Engineer: The target is the ABM domain-containing protein from Actinomycetes, and the binder is an antibody Fv.
Target sequence: MSSGSGNMFSVYGQMTALPGRRDELIVLLLAGFRAGGDDSGLLHYSINTAFDDPDTIWLTQLWRDKDAHDETTRSERVAAVSRQVPPLLARQPDGAYGHTVHVGGRLTNG
Starting binder, heavy chain (H:) and light chain (L:): VH: QVQLQESGAELMKPGASVKLSCKTSGYTDDDYIMEWLKQRPGHGLEWVGEIVPFLGTTKYNEKFKGRATFTADTSSNMAYMQLSSLTTEDSAIYYCARKEYVDDGPKEYWGQGTSVTVSS VL: DIVMTQSPSSLSVSAGEKVTLSCKSSQSLSNDYNKNLVLAWYQQKPGQAPKLLIYGDSTRYSGVPDRFTGSGSGTDFTLTISSVQAEDLAVYYCQNQYGSTFTFGAGTKLELK

Co-folded model of the target and the binder:
């Protein structure tokens, strides 16, 4: 089945932690993804550290559809965790949403 | 209930190395921060540093960098601090503290402390 | 390293009194985006490990009674205990959680008369 991505939804985020708090921010984000659960519609995510900014991360997310993203992020379980993020940030986060038109590649989990 | 059990008291000579352990019991997630702290009698608290085992990252107070080494084994719920080139100023109680995030904020769990005495 | 200076070094009060403990940092703990929210307060009772009371400058840790209030910003922070109880006998430490090394103040010892 080569199709099925017609409604897929991407989230790209950039966050800069307070100096020295980057790894704590990553731990908090992992707790947020854990709170969303295995059946949330989140298909893939990655948390990435910047090479030339020790406190900045990039976050990528691929969702089954926008409704799944919106329902998950609005749930109290996830919202309660995500409200803890802004206090760890040095500046306003940035990001983008997108309609996903193609997914390729292969990930090896180890 | 989550509990941290630290290793027993250590009597050491100057110049030696000591390795302290911290075992977590109870159910927890693997994405946590383990902090290490030093407290000399009459001197208050000093942050030695931290390890984030899931990420394989460490951060050290500059005063201990090069002498302190943190390791962890998440499969056995063990964390370790090794401190080398001991002097009498390293005589203290050493705590491990585990930090996790849940829906109502951070949770912190502390060990009971390990006494290290360095004397000639 | 950021130096944290606490005052007074000790304080003796009667139960029911209001006390205010001071903590000052050698540099501002604020940034351009918002309050940094990096100041914590710990309580250590005799013979026990420290316990977190306040984090993010003013947020009470789970289970901490309402009589404990953290406030301040920039370089000047306070812990207020609105009506001291017998069980509040302890040393109180502030800690900055900013930058490469998290540093504690020397502590304020609270004694009851």
């Amino acid at each position: 089945m080569s199709s099925g991505s017609g409604n897929m939804f991407s989230v790209y985020g950039q966050m800069t932690a307070l100096p020295g708090r980057r790894d704590e921010l990553i731990v908090l984000l992992l707790a947020g993804f854990r709170a969303g659960g295995d059946d949330s519609g989140l298909l893939h995510y990655s948390i990435n550290t910047a090479f030339d900014d020790p406190d900045t991360i990039w976050l990528t997310q691929l969702w089954r559809d926008k409704d799944a993203h919106d329902e998950t992020t609005r749930s109290e379980r996830v919202a309660a965790v995500s409200r803890q993020v802004p206090p760890l940030l040095a500046r306003q986060p940035d990001g983008a949403y997108g309609h996903t038109v193609h997914v390729g590649g292969r990930l090896t989990n180890g | 209930q989550v509990q941290l059990q630290e290793s027993g008291a250590e009597l050491m000579k100057p110049g030696a190395s000591v390795k302290l352990s911290c075992k977590t019991s109870g159910y927890t997630d693997d994405d946590y921060i383990m902090e290490w702290l030093k407290q000399r009698p009459g001197h208050g608290l000093e942050w030695v540093g931290e390890i984030v085992p899931f990420l394989g990252t460490t951060k050290y107070n500059e005063k201990f960098k090069g002498r302190a080494t943190f390791t962890a084994d998440t499969s056995s719920n063990m964390a370790y601090m090794q401190l080398s080139s001991l002097t009498t100023e390293d005589s203290a109680i050493y705590y491990c503290a585990r930090k996790e995030y849940v829906d109502d904020g951070p949770k912190e769990y502390w060990g009971q402390g390990t006494s290290v005495t360095v004397s000639s | 390293d950021i130096v944290m200076t606490q005052s007074p070094s000790s304080l003796s009060v009667s139960a029911g009194e209001k006390v205010t403990l001071s903590c000052k940092s050698s540099q501002s703990l604020s940034n351009d985006y918002n309050k940094n929210l990096v100041l914590a307060w710990y309580q250590q009772k005799p013979g026990q490990a420290p316990k977190l009371l306040i984090y993010g400058d003013s947020t009470r840790y789970s289970g901490v009674p309402d009589r404990f209030t953290g406030s301040g910003s920039g370089t000047d922070f306070t812990l207020t205990i609105s009506s001291v109880q017998a069980e509040d006998l302890a040393v109180y430490y502030c800690q900055n959680q900013y930058g490469s090394t998290f540093t504690f103040g020397a502590g304020t010892k609270l004694e009851l008369k």

Analyst: The structures and the binding changes discussed here are all computed by a model; none was measured in an experiment.

Engineer: Counting residues sequentially along each chain, the first variant carries H:D103E in CDR-H3, against the starting design as the reference. What does it do?

Analyst: The mutation is predicted to be harmless, with binding about unchanged, so the reference stays. H:D103 only grazes target R77, A80 and V81. The longer E103 rests against target R77 and forms a salt bridge with it. Opposite charges suit each other, yet the prediction doesn't improve, and the contacts don't say why.

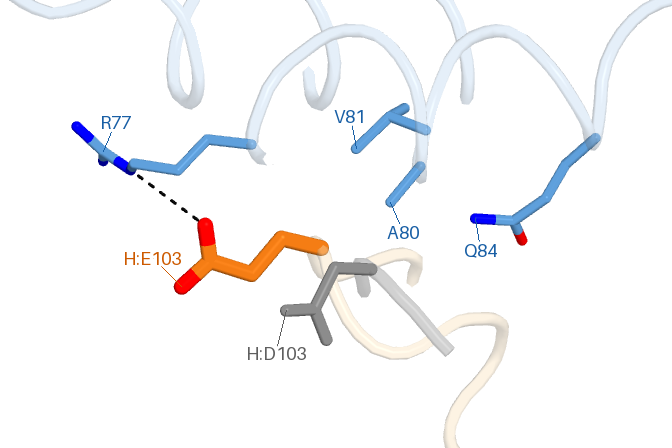
H:D103E beside target R77, A80, V81 and Q84, with the old side chain gray, the new one orange and the target's residues blue. The close-ups each come from a single predicted structure, whose polar contacts are dashed; the discussion ignores those that don't recur across predictions.

Engineer: Next is L:V38L in CDR-L1. Does one extra carbon matter?

Analyst: It is predicted to be helpful, and this variant becomes the reference. L:V38 makes only slight contact with target L18 and R21, whereas L38 reaches target P87 and lies against it. L:N36 also gains contact with P87, while L:L37 loses its own. A likely reason is that the larger nonpolar side chain covers more of a nonpolar patch.

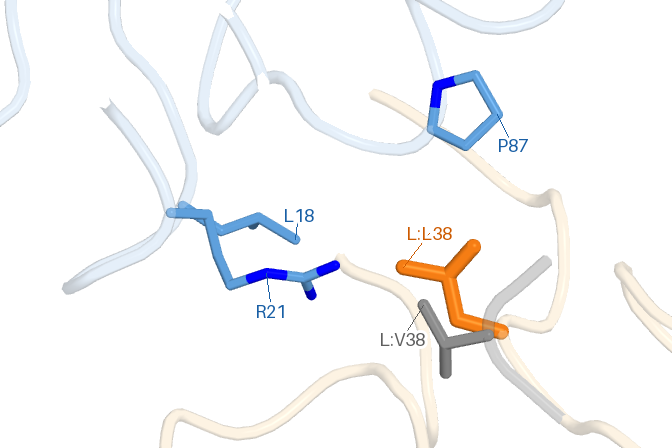
L:V38L near target L18, R21 and P87, with the old binder laid onto the new pose.

Engineer: The following variant pairs H:D31V in CDR-H1 with H:Y101F in CDR-H3. How does the pair fare?

Analyst: Binding is predicted to stay about the same, so the reference is kept. H:D31 touches target L30 and has a salt bridge with target R34. V31 gives up that charge pairing but touches target V27 and L30, and neighbouring H:D30 takes over the salt bridge. F101 keeps the contact of Y101 with target V27 and L28, though the backbone hydrogen bond from 101 to R34 goes. The replacement salt bridge may explain the balance.

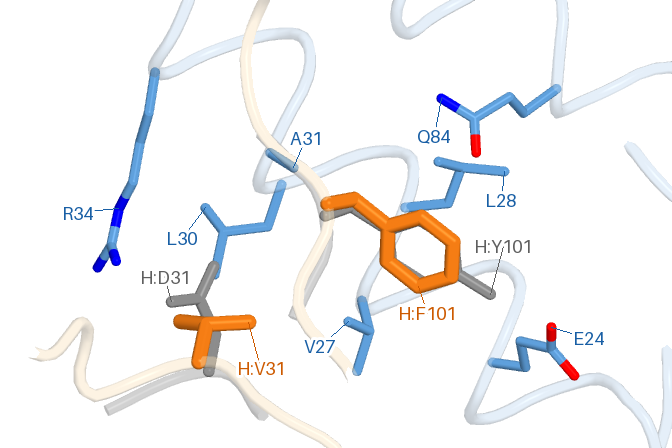
H:D31V and H:Y101F near target E24, V27, L28, L30, A31, R34 and Q84.

Engineer: Now two CDR-H2 mutations together, H:E50D and H:V52G. What is the result?

Analyst: The modelled interaction gets weaker, and the reference stands. H:E50 sits near target E24, an unfavorable pairing of like charges; D50 has no steady contact. H:V52 lightly meets target D23 and V27, and G52 meets only D23. Elsewhere, H:D29 loses a salt bridge with target R34 and H:L55 loses D23 and I26. Glycine's missing side chain may contribute, but the two mutations can't be separated.

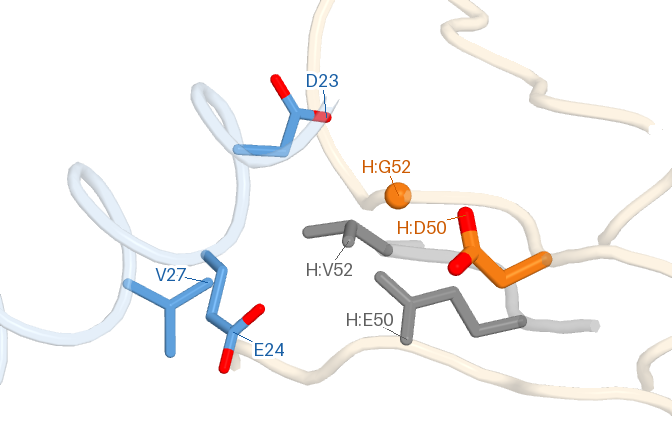
H:E50D and H:V52G near target D23, E24 and V27.

Engineer: On the light chain, the next variant has L:Y33Q and L:N34L, both in CDR-L1. Is that tolerated?

Analyst: No, the pair is predicted to be harmful, and the reference is unchanged. L:Y33 spreads across target L89, A90, R91 and Q92, while Q33 keeps only R91. L:N34 moves from target P86 and P87 to L89 when it becomes leucine. Losing the broad aromatic ring is a plausible cause, though N34L could share the blame.

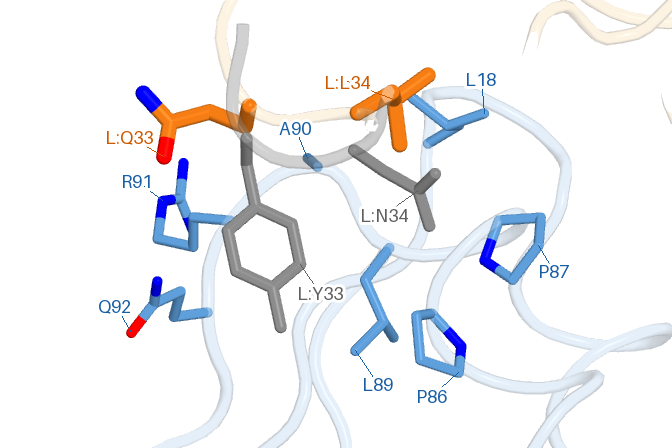
L:Y33Q and L:N34L near target L18, P86, P87, L89, A90, R91 and Q92.

Engineer: H:D31V returns, this time with H:F54I in CDR-H2. Does the new partner change the outcome?

Analyst: This pair is predicted to be helpful and becomes the reference. V31 lies against target V27, L30 and R34, and H:D30 again supplies the salt bridge with R34 that D31 gives up. I54 keeps F54's contact with target L30, and H:V52 gains V27. More nonpolar contact around V27 and L30 may be the reason. Neither mutation is tested alone, so the credit is shared.

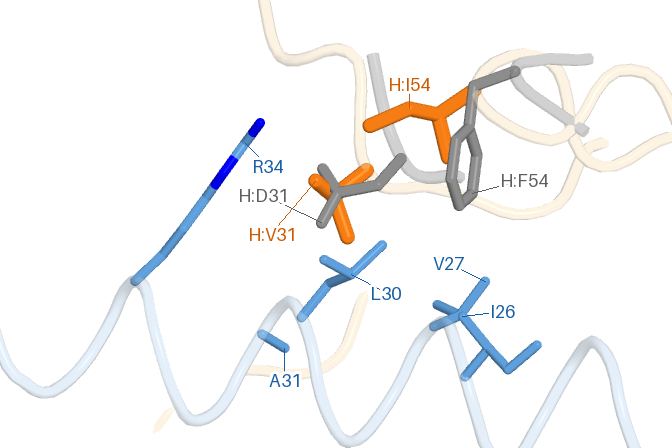
H:D31V and H:F54I near target I26, V27, L30, A31 and R34.

Engineer: What if that valine shrinks, as H:V31A, alongside H:D103E?

Analyst: The two are predicted to be harmless together, and the reference remains. A31 keeps target L30 but loses V27 and R34. The D30 salt bridge with R34 disappears, and H:D29 comes to rest against R34 instead. E103 only skims target R77, A80, V81 and Q84, where D103 rests against R77. The contacts lost here don't explain why the prediction holds steady.

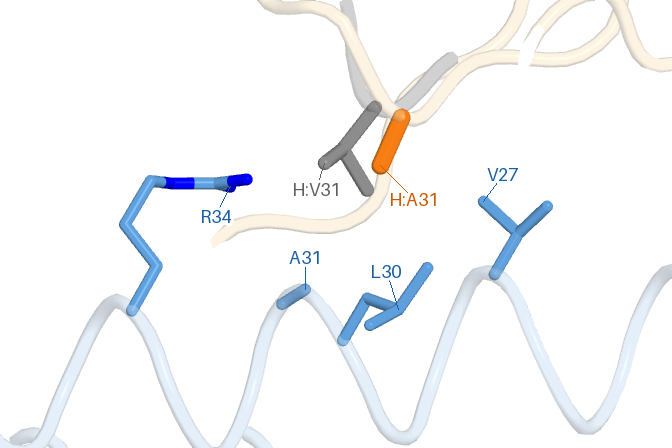
H:V31A near target V27, L30, A31 and R34.

Engineer: Next come L:N34K in CDR-L1 and L:F102P in CDR-L3. How does this variant do?

Analyst: It is predicted to do about as well as the reference, which stays in place. L:N34 hydrogen-bonds to the backbone of target P86 and L89; K34 merely touches P86. L:F102 leans on target R21, and P102 makes no steady contact. Moving H:K59 out of its like-charge pairing with R21 might offset some of this, but that is only a guess.

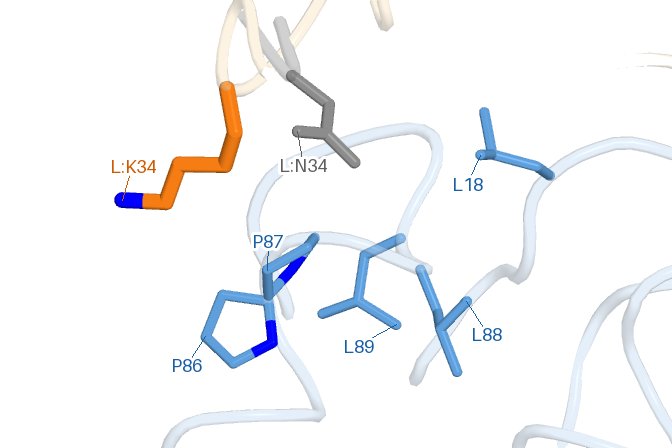
L:N34K near target L18, P86, P87, L88 and L89.

Engineer: Then L:N31W and L:Y33V, both in CDR-L1. One aromatic arrives as another leaves. Is that an even trade?

Analyst: It is predicted to be strongly harmful, and the reference holds. L:N31 hydrogen-bonds to the backbone of target A90. W31 instead bonds to the backbone of P86 and L89 and lies against L89. V33 has no steady contact, so Y33's whole span over L89, A90, R91 and Q92 is gone. The lost ring is again a likely factor, as in Y33Q, but N31W may add to the harm.

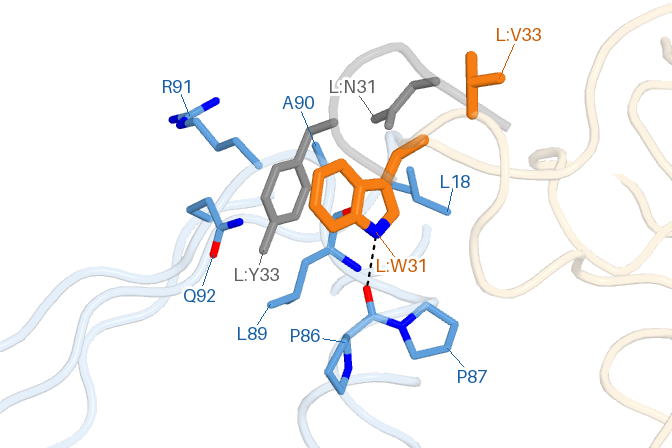
L:N31W and L:Y33V near target L18, P86, P87, L89, A90, R91 and Q92.

Engineer: Back in CDR-H2, what about the conservative pair H:L55I and H:T57S?

Analyst: The prediction is about unchanged, so the reference stays. I55 keeps L55's contact with target D23 and I26. S57 keeps the hydrogen bond to target D23 but not T57's closer packing. Similar size and polarity probably preserve what matters.

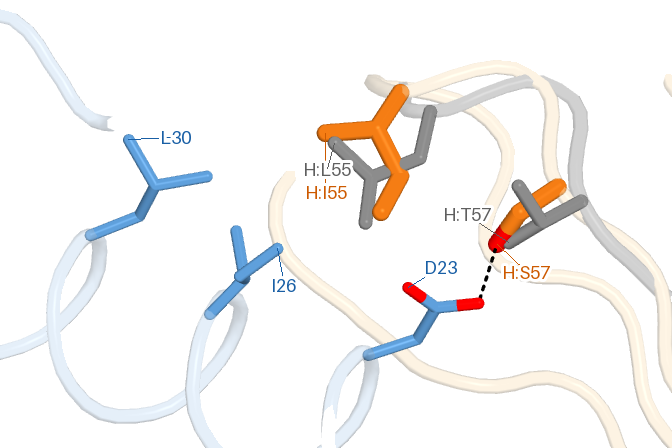
H:L55I and H:T57S near target D23, I26 and L30.

Engineer: Position 103 changes character in the next variant: H:D103F, with L:S100R in CDR-L3. What happens?

Analyst: Nothing much; the pair is predicted to be harmless, and the reference is retained. F103 lies against target R77, as D103 does. L:S100 just brushes target P19, and R100 makes fuller contact there. The ring may make up for the lost charge at R77, but the added P19 contact brings no visible benefit.

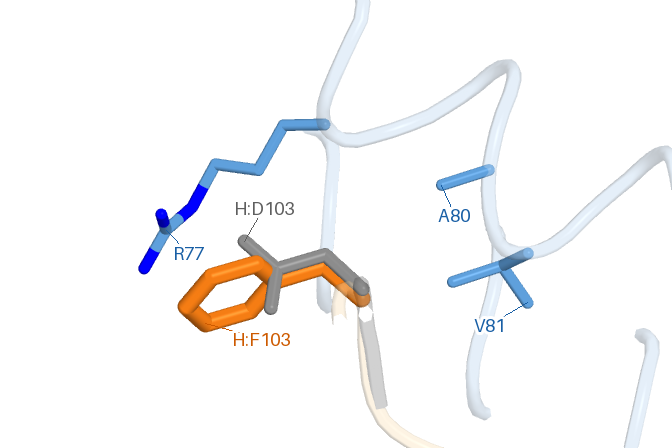
H:D103F near target R77, A80 and V81.

Engineer: How about H:K59R in CDR-H2 with L:N31D in CDR-L1?

Analyst: Binding is predicted to be about the same, with the reference unchanged. R59 keeps K59's hydrogen bond to the backbone of target G20 and its awkward closeness to the like-charged R21. D31 loses N31's hydrogen bond to the backbone of target A90 and only skims L18. Keeping the positive, hydrogen-bonding side chain at 59 fits the steady result.

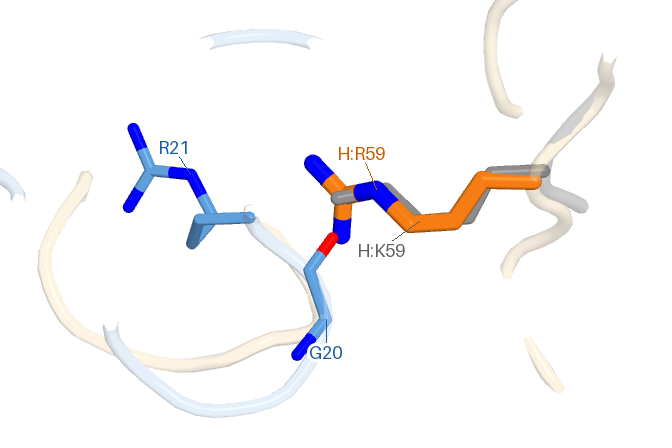
H:K59R near target G20 and R21.

Engineer: H:D103E now stands alone on the current reference. Any difference?

Analyst: None to speak of: it is predicted to be harmless, and the reference stays. Both D103 and E103 rest against target R77. The same charge at slightly different length appears to serve equally well.

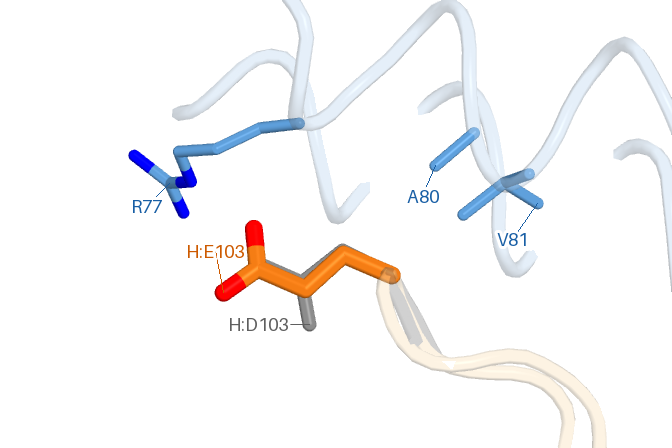
H:D103E near target R77, A80 and V81.

Engineer: And H:V31A with L:Y98F in CDR-L3?

Analyst: Again the prediction is about unchanged, so the reference is kept. A31 holds target L30 but gives up V27 and R34, and D30's salt bridge with R34 is lost while D29 touches R34. F98 lies against target L18 just as Y98 does, so the ring seems to matter more there than the hydroxyl.

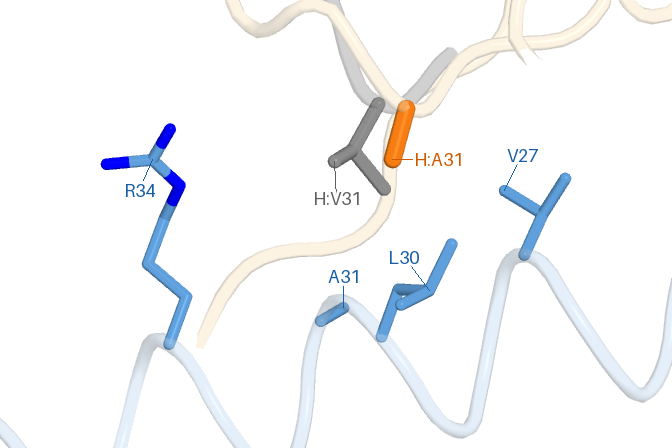
H:V31A near target V27, L30, A31 and R34.

Engineer: The next variant is a single large step in CDR-H2, H:V52W. Does filling more space pay?

Analyst: It is predicted to be harmful, and the reference stands. W52 touches target D23, E24 and V27, where V52 touches only V27. But H:I33 loses V27, and the backbone hydrogen bond from H:V102 to target Q84 goes. The bulky ring probably disturbs its neighbours more than its own contacts repay.

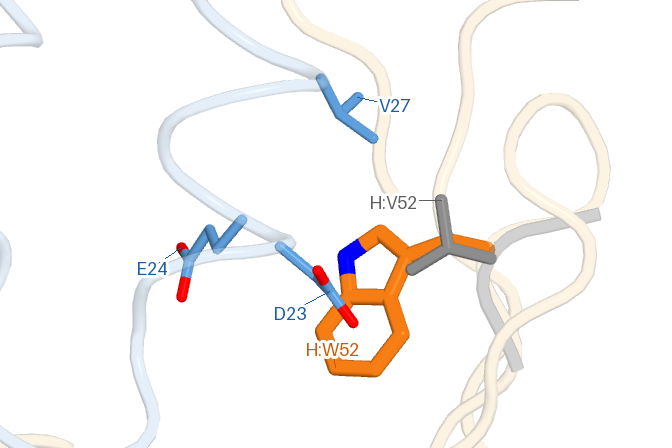
H:V52W near target D23, E24 and V27.

Engineer: Now H:V102T in CDR-H3 and L:N36A in CDR-L1. What do they do?

Analyst: The modelled interaction gets stronger, and this variant becomes the reference. The backbone of 102 keeps its hydrogen bond to target Q84, and A36 still touches target P87 as N36 does. H:D103 gains a salt bridge with target R77. A small nonpolar alanine may suit the proline better than a polar asparagine, but the contacts don't show which mutation helps.

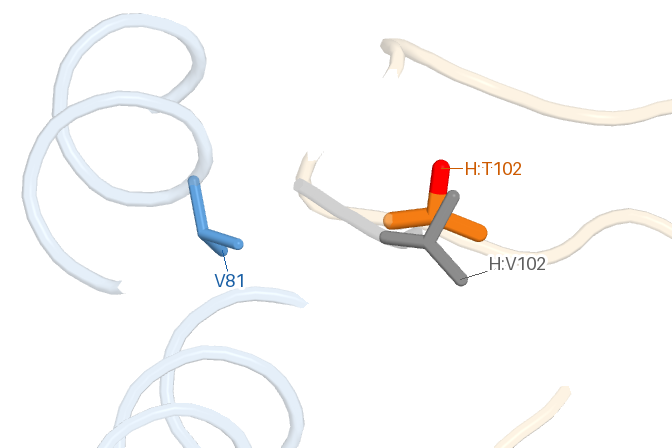
H:V102T near target V81.

Engineer: Next, H:Y32R in CDR-H1 with H:Y101Q in CDR-H3?

Analyst: The pair is predicted to be harmful, so the reference is not replaced. H:Y101 hydrogen-bonds to target E24 and lies against V27 and L28; Q101 keeps only L28. H:Y32 has slight contact with V27, and R32 has none that lasts. The backbone hydrogen bond from H:T102 to Q84 also goes. Losing the ring at 101 is a likely cause, though Y32R may contribute.

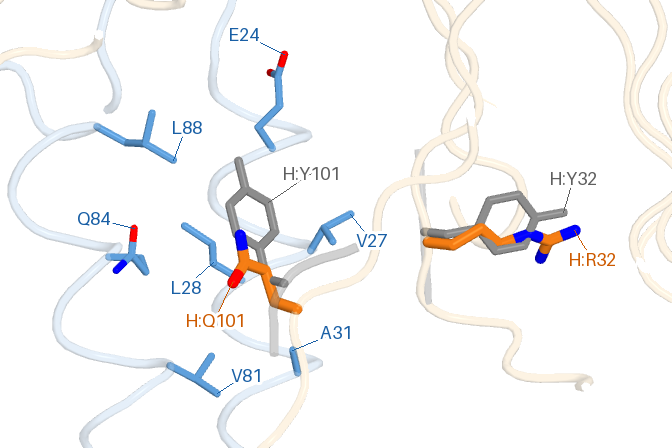
H:Y32R and H:Y101Q near target E24, V27, L28, A31, V81, Q84 and L88.

Engineer: Which design finishes as the best?

Analyst: The reference with H:D31V, H:F54I, H:V102T, L:V38L and L:N36A. Its binding is predicted to be far better than the starting design's.
Best design: VH: QVQLQESGAELMKPGASVKLSCKTSGYTDDVYIMEWLKQRPGHGLEWVGEIVPILGTTKYNEKFKGRATFTADTSSNMAYMQLSSLTTEDSAIYYCARKEYTDDGPKEYWGQGTSVTVSS VL: DIVMTQSPSSLSVSAGEKVTLSCKSSQSLSNDYNKALLLAWYQQKPGQAPKLLIYGDSTRYSGVPDRFTGSGSGTDFTLTISSVQAEDLAVYYCQNQYGSTFTFGAGTKLELK

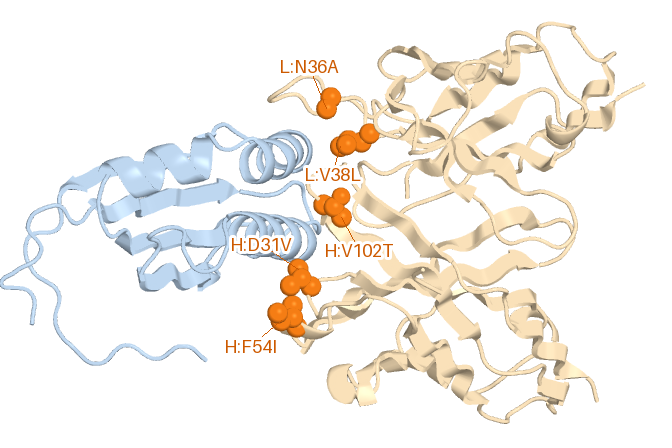
The whole final complex, target pale blue and binder pale orange, with the side chains that differ from the start as orange spheres.

Engineer: What does this target want from a binder?

Analyst: On the heavy chain, the predictions favor nonpolar side chains facing target V27 and L30: valine at 31 and isoleucine at 54, though their credit is shared and alanine at 31 also passes. An acid nearby, such as D30, can pair with target R34. Position 52 favors modest size: tryptophan is predicted to be harmful, and so is glycine alongside E50D. Position 101 favors an aromatic ring, since phenylalanine passes and glutamine does not, each in a pair. Positions 55 and 57 accept close relatives facing target D23, and 59 accepts lysine or arginine near G20. Position 103 is permissive beside R77.

On the light chain, Y33 looks central: both variants that remove its ring weaken predicted binding, though each carries a second mutation. Leucine at 38 has the clearest support, because it is tested alone. Alanine at 36 suits P87, with its credit shared with V102T. Positions 34 and 102 tolerate lysine and proline together. The predictions advise against giving up the rings at L:33 and H:101, crowding H:52, or counting an extra contact as a gain in itself.